Interviewer: How does a nanobody grip a surface where charged side chains sit among aromatic and aliphatic ones? That is the problem posed by this site on a Campylobacter concisus beta-lactamase.

The target sequence is: MLQPSELVSRAKEYEKASKLYFKACKLDFADACNNLASLYDDALGVEKDDEVAFRYYNKACRLDSASGCKHLAYFYYHGIGTKKDKKLSKKELNKACKLGLKEACEIVRDFH

The starting nanobody is: QVQLVESGGGVVQPGRSLRLSCAASGSVSSIKNMGWYRQAPGKQRELVASINIRVGSINYADSVKGRFTISRDNSKNTMYLQMNSLKPEDTAVYYCYAKVPESYSTNPFGGLYYWGQGTQVTVSS

Co-folded model of the target and the binder:
Amino acid sequence: MLQPSELVSRAKEYEKASKLYFKACKLDFADACNNLASLYDDALGVEKDDEVAFRYYNKACRLDSASGCKHLAYFYYHGIGTKKDKKLSKKELNKACKLGLKEACEIVRDFH
Amino acid sequence: QVQLVESGGGVVQPGRSLRLSCAASGSVSSIKNMGWYRQAPGKQRELVASINIRVGSINYADSVKGRFTISRDNSKNTMYLQMNSLKPEDTAVYYCYAKVPESYSTNPFGGLYYWGQGTQVTVSS
């Protein structure tokens, strides 16, 4: 368990990372968009914001991040940061599968 | 696998308080985030409060700041949501959630999230 002062230091490091990921995502680096989304999803260095996380996972998926597509599918499946939509969830999970994420392929085959 | 069970919901008048509980069992040591979402009829599920266990940050929706408090009792693996000064717009089904590292998920959706079944909170006169 981290001490309070170490927790504050870790939060500042994540805040700096979010600013760098933001710049890289503006330059259309898919991994940066995915990482930025995860910071908002997990409240690391930024306040938790499901709608912002959704938008950046969506951009990551448009830029062919398989991880971005998988997380986007989760957000659609559960209605996090967006309206629940199982059809769009399956569509984005299929894209993650086609991008090489084999786990996604198995989930799509047994999609419920 | 993580199992979550909510309790403490009910019908109360505006201005009153409720305390929700979320008891976690299973692989509880793997949980990295916990918190509460709520969903009113015809509306999207929305974040109420969350805690990132690994860095200790706590986040609240603007609509509940100053009225709701999230806390944990590690000895019972239970998370609480103290809801004070309840308003009719707080009426919803409240779901607790937990996130685990992606590599340890056995959820069929490969999910980072586990959800409880929900507990109804109704605020009306």

Designer: It has to pair charges, satisfy polar groups and cover greasy patches together. Every structure and binding effect here is computed, not measured. Numbering runs sequentially along each chain, with no antibody scheme, and the parent is the best design so far.

Interviewer: The binder's CDR3 glutamate 102 forms a salt bridge with target Lys70, near the like-charged Glu103. Does changing it to tyrosine tighten binding?

Designer: No, predicted binding is weaker, and no reliable pose emerges. The salt bridge probably outweighs the nearby repulsion.

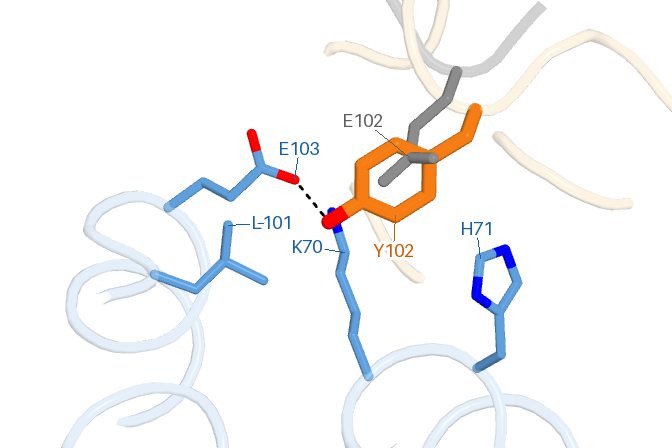
Glutamate 102 to tyrosine near target Lys70 and Glu103, with the old side chain gray, the new orange and target residues blue. These views use one predicted model apiece and draw its polar contacts as dashes; a bond that most other predictions lack is treated as absent in the text.

Interviewer: CDR3 glycine 111 has no steady target contact. Can a serine there out-bind the parent?

Designer: No, it ties in the prediction. Serine grazes target Asp42 and His71, and the pose shifts, trading hydrogen bonds elsewhere.

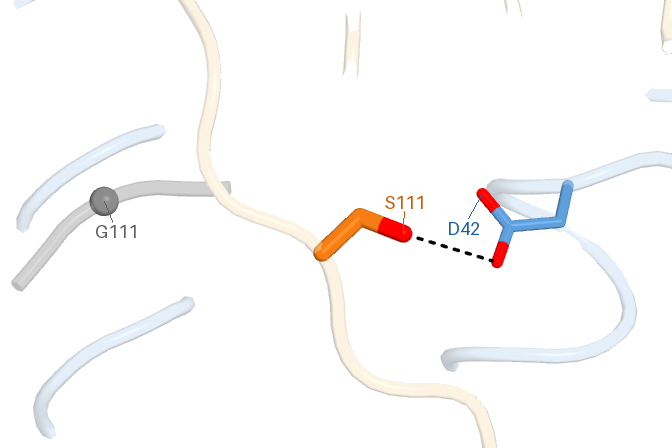
Glycine 111 to serine near target Asp42, with the old binder overlaid on the new pose.

Interviewer: CDR3 leucine 112 rests against target His71 and Tyr74. Is binding preserved, improved or reduced with arginine?

Designer: Preserved, as modelled. Arginine finds no steady partner, but the binder shifts and gains other contacts, which may compensate.

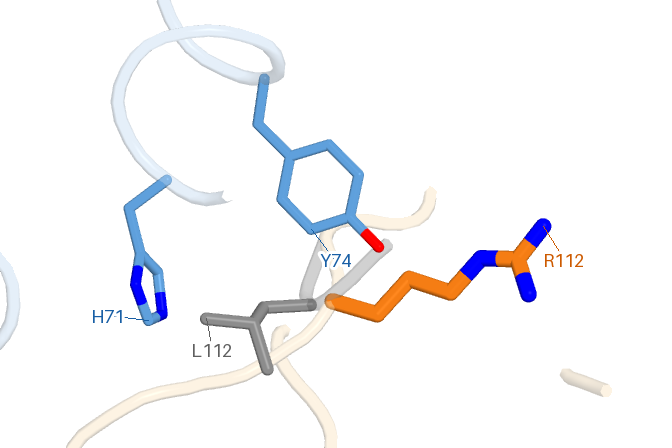
Leucine 112 to arginine beside target His71 and Tyr74.

Interviewer: CDR2 asparagine 52 hydrogen-bonds to the backbone of target Asp42. How does threonine change affinity?

Designer: It raises predicted affinity greatly, and this variant becomes the parent. Threonine keeps the bond and adds packing against target Leu44, while binder Arg54 settles against target Arg10 and Tyr14, and binder Val55 against Ala11. A compact side chain with both hydroxyl and methyl probably seats the loop better.

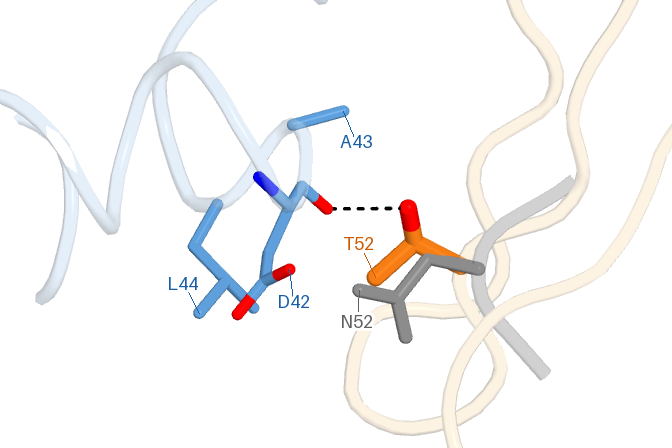
Asparagine 52 to threonine beside target Asp42, Ala43 and Leu44.

Interviewer: CDR3 tyrosine 113 now hydrogen-bonds to target Asp41, bonds through its backbone to Tyr74, and lies against Tyr74 and Ile80. Would histidine make a stronger or weaker binder?

Designer: Much weaker, by prediction. Histidine bonds to and touches Tyr74 but loses Asp41 and Ile80, probably for lack of reach.

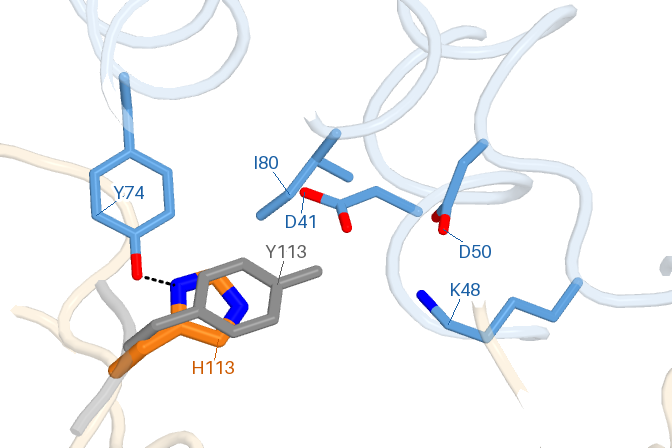
Tyrosine 113 to histidine among target Asp41, Tyr74 and Ile80.

Interviewer: Binder threonine 52 holds the target's Asp42 backbone and touches Leu44. Does valine bind more tightly?

Designer: No, computed binding is far weaker. Valine leans on target Ala43, and binder Arg54 loses Arg10 and Tyr14. Valine has nearly threonine's shape, which points to the missing hydroxyl.

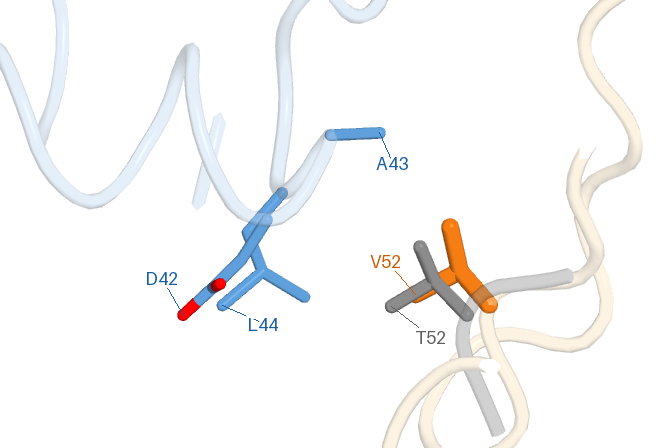
Threonine 52 to valine beside target Asp42, Ala43 and Leu44.

Interviewer: CDR1 asparagine 33 also bonds to the target's Asp42 backbone. Can tryptophan there beat the parent?

Designer: No, it is predicted to fall far short, without a dependable pose. The large ring may not fit where a small amide does.

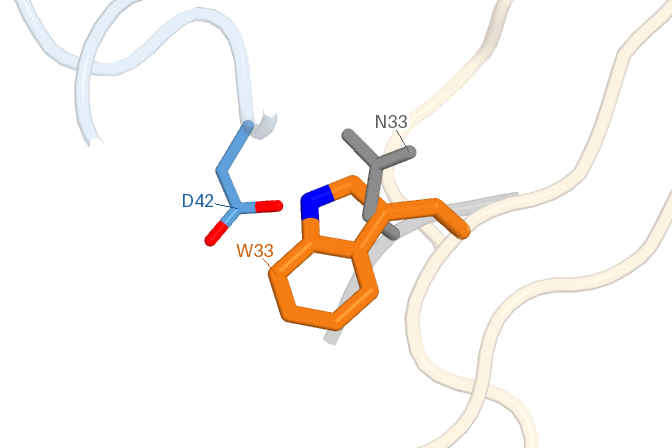
Asparagine 33 to tryptophan near target Asp42.

Interviewer: CDR3 lysine 99 forms salt bridges with target Asp41 and Asp42. What becomes of binding with methionine?

Designer: It is sharply reduced in the model, and the pose is uncertain. Methionine is similarly long but neutral, so these aspartates seem to need the positive charge.

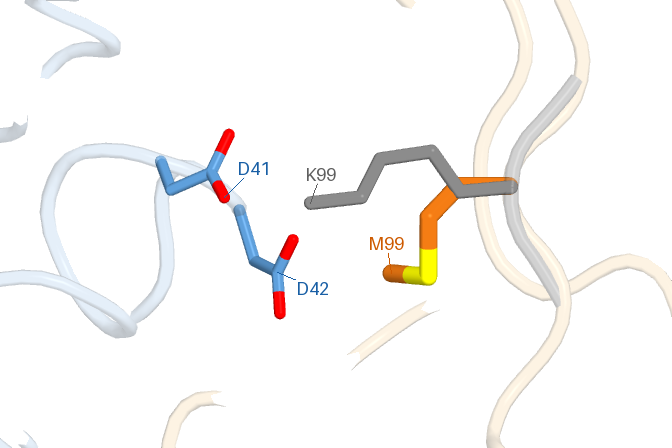
Lysine 99 to methionine near target Asp41 and Asp42, with the variant overlaid on the earlier pose.

Interviewer: Binder tyrosine 113 spans target Asp41, Tyr74 and Ile80. What does asparagine do to affinity?

Designer: It lowers predicted affinity. Like histidine, it retains only Tyr74, again suggesting that reach matters. The contacts don't explain why it costs less than histidine.

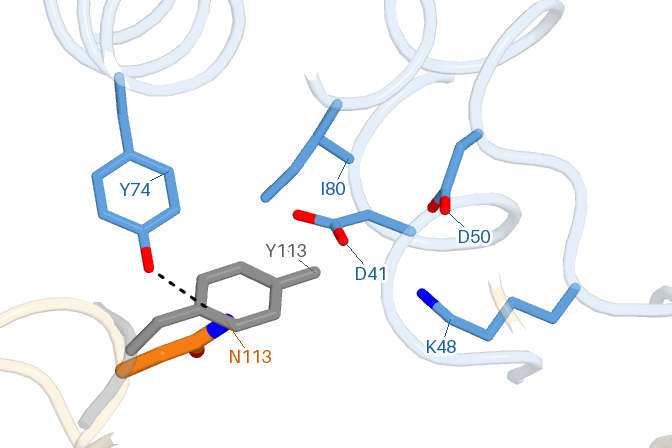
Tyrosine 113 to asparagine among target Asp41, Tyr74 and Ile80.

Interviewer: CDR2 valine 55 nestles against target Arg10, Ala11, Tyr14 and Leu44. Is an isoleucine variant stronger or weaker?

Designer: Neither; the predictions are comparable. Isoleucine covers the same patch except Ala11, and binder Arg54 stops packing against Arg10. The extra carbon apparently buys nothing.

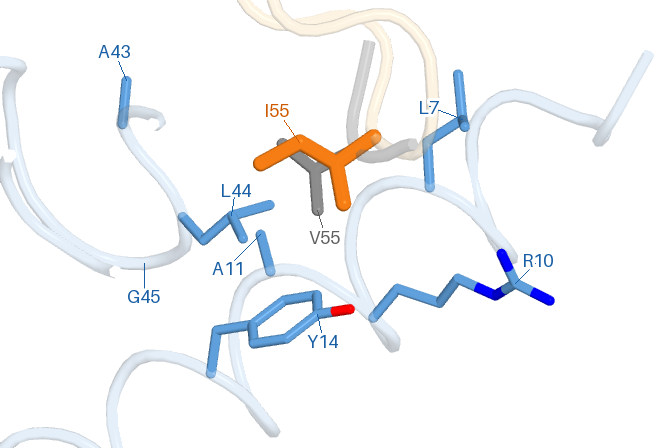
Valine 55 to isoleucine near target Arg10, Ala11, Tyr14 and Leu44.

Interviewer: CDR1 lysine 32 pairs with target Asp42. Does changing it to glycine tighten binding?

Designer: No, modelled binding is weaker. Glycine makes no lasting contact, and binder Thr52 and Arg54 lose some of theirs, so the salt bridge may also steady CDR2.

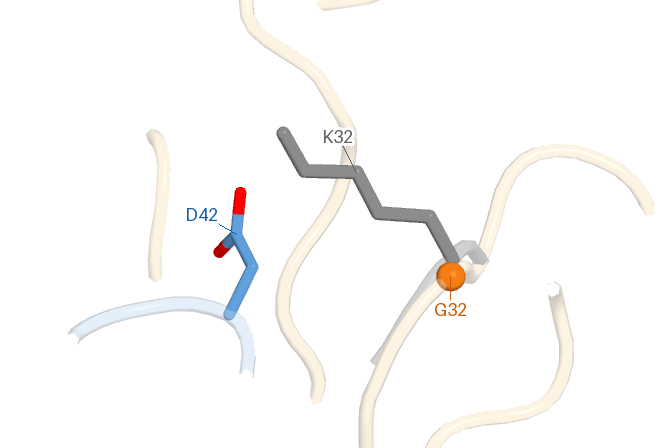
Lysine 32 to glycine near target Asp42.

Interviewer: CDR3 glycine 110 has no steady contact in this parent. Can methionine do better?

Designer: No, the prediction is a tie. Methionine reaches target Tyr77, but an added contact need not add affinity.

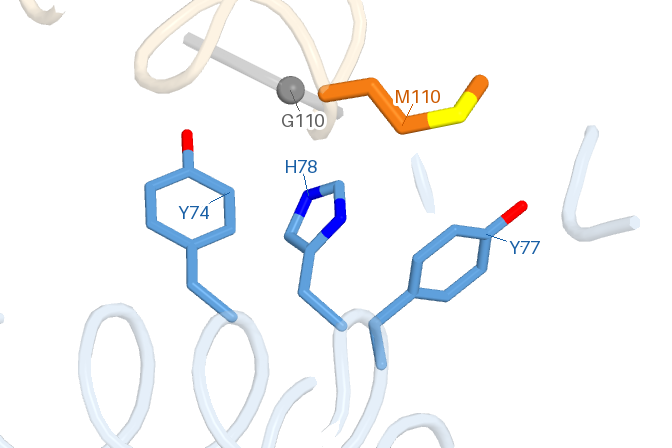
Glycine 110 to methionine near target Tyr74, Tyr77 and His78.

Interviewer: CDR3 phenylalanine 109 sits against target Ala73, Tyr74, Tyr77 and Leu93. Is binding preserved, improved or reduced with isoleucine?

Designer: Improved, by prediction, so this becomes the parent. Isoleucine gives up Ala73, keeps the others and adds target Ile107 and Phe111. A branched side chain may fit this hydrophobic patch better than a flat ring.

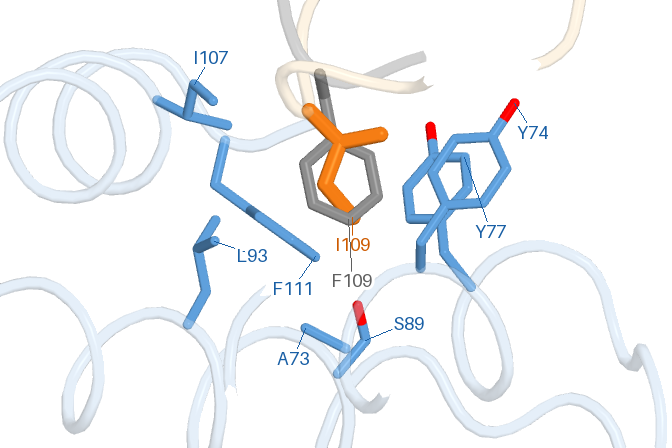
Phenylalanine 109 to isoleucine among target Tyr74, Tyr77, Leu93, Ile107 and Phe111.

Interviewer: Binder glycine 111 now just brushes target Tyr74. How does methionine affect affinity?

Designer: It lowers computed affinity, and methionine finds no steady partner. Since serine is tolerated earlier, bulk may be the difficulty.

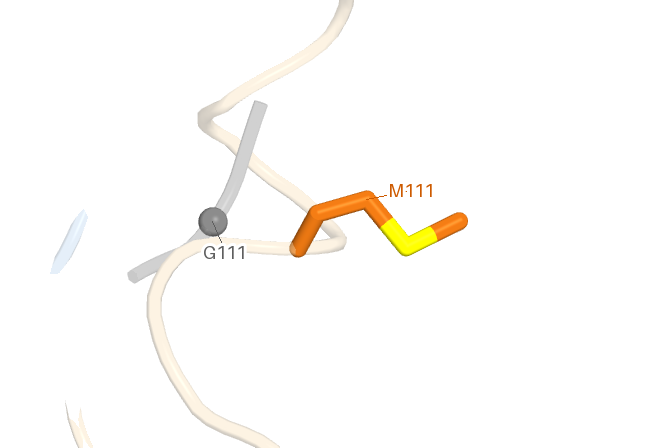
Glycine 111 to methionine, with the old binder overlaid on the new pose.

Interviewer: CDR2 serine 57 lightly touches target Ala43. Would valine be stronger or weaker?

Designer: Weaker, as predicted. Valine also just grazes Ala43, but binder Asn33 loses its bond to the Asp42 backbone, and binder Arg54 loses contacts with Arg10 and Tyr14. The branched side chain may unsettle the loops.

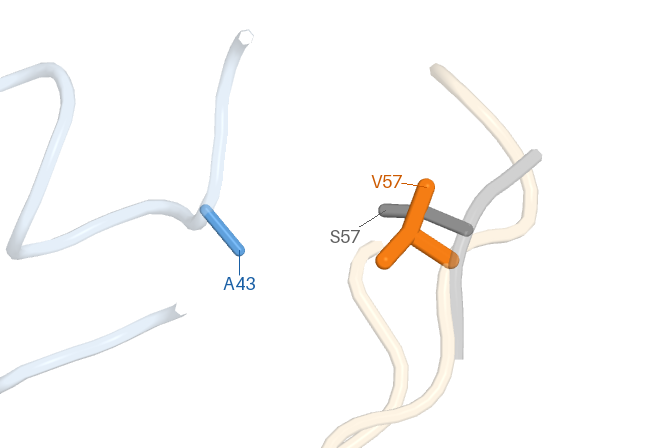
Serine 57 to valine beside target Ala43.

Interviewer: CDR3 proline 108 makes only glancing contact with target Ile107. Does isoleucine bind more tightly?

Designer: Yes, in the model it does, and it becomes the parent. Its own contact stays marginal, but binder Asn107 gains a hydrogen bond to target Glu106, and binder Ser50 meets target Lys48. Removing proline's constraint may let the loop settle differently.

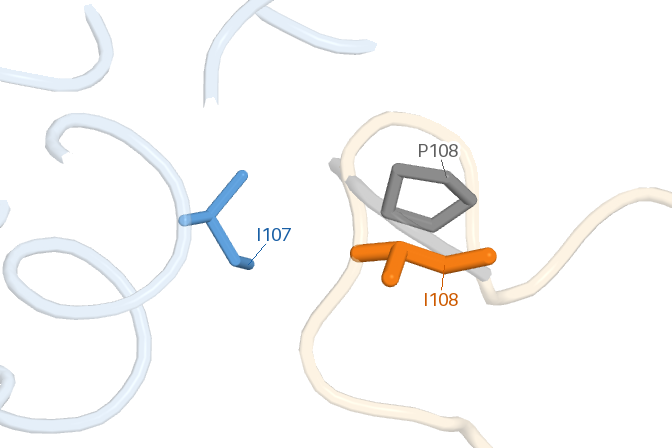
Proline 108 to isoleucine beside target Ile107.

Interviewer: In this parent, binder glycine 111 still skims target Tyr74. Can methionine there out-bind it?

Designer: No, it falls far short in the prediction. Methionine again lacks steady contact. Binder Asn33 switches from the backbone of target Asp42 to its side chain, and binder Ser50 and Arg54 lose contacts, suggesting that bulk here disturbs the wider fit.

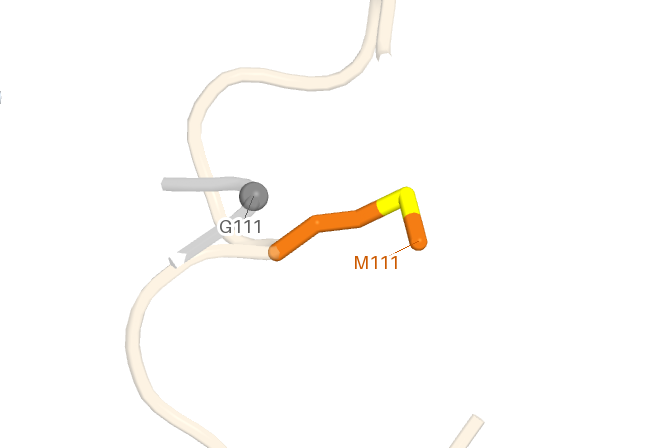
Glycine 111 to methionine in the binder.

Interviewer: Binder threonine 52 still bonds to the target's Asp42 backbone. What happens to binding with isoleucine?

Designer: Predicted binding is greatly reduced. Like valine, isoleucine rests on target Ala43 and cannot make that bond. Binder Asn33 also loses its bond to that backbone, and Arg54 slips from target Arg10. Hydrophobic packing seems no substitute for a polar anchor.

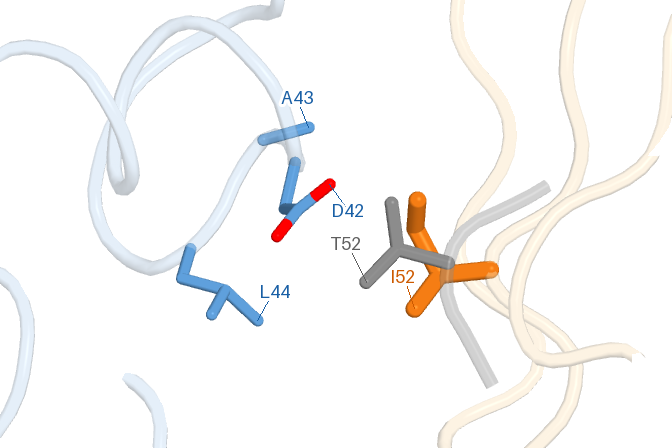
Threonine 52 to isoleucine beside target Asp42, Ala43 and Leu44.

Interviewer: Which design comes out best overall?

Designer: The one combining asparagine 52 to threonine, phenylalanine 109 to isoleucine and proline 108 to isoleucine. It is predicted to bind far better than the start, with a confidently modelled interface.

Its sequence is: QVQLVESGGGVVQPGRSLRLSCAASGSVSSIKNMGWYRQAPGKQRELVASITIRVGSINYADSVKGRFTISRDNSKNTMYLQMNSLKPEDTAVYYCYAKVPESYSTNIIGGLYYWGQGTQVTVSS

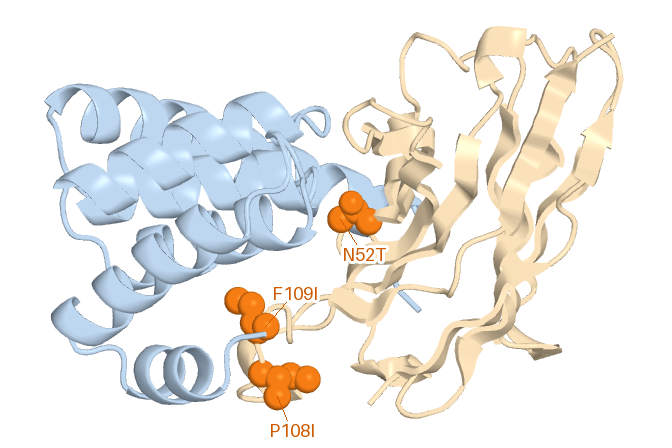
The final complex, with the target pale blue, the binder pale orange and changed side chains as orange spheres.

Interviewer: What does this target want from a binder?

Designer: The predictions favor a polar grip around target Asp41 and Asp42: positive charges at binder positions 32 and 99, small hydrogen-bonding side chains at 33 and 52, with threonine best among those tried at 52, and tyrosine's reach at 113. They also favor binder Glu102 opposite target Lys70.

On the hydrophobic patches, they favor isoleucine at binder 109 against target Tyr74, Tyr77, Ile107 and Phe111, and valine or isoleucine at binder 55 against target Tyr14 and Leu44. Isoleucine is preferred to proline at binder 108, probably indirectly. They argue against removing those salt bridges, shortening the binder's Tyr113, placing hydrophobic side chains at 52 or 57, or adding bulk at 33 or 111.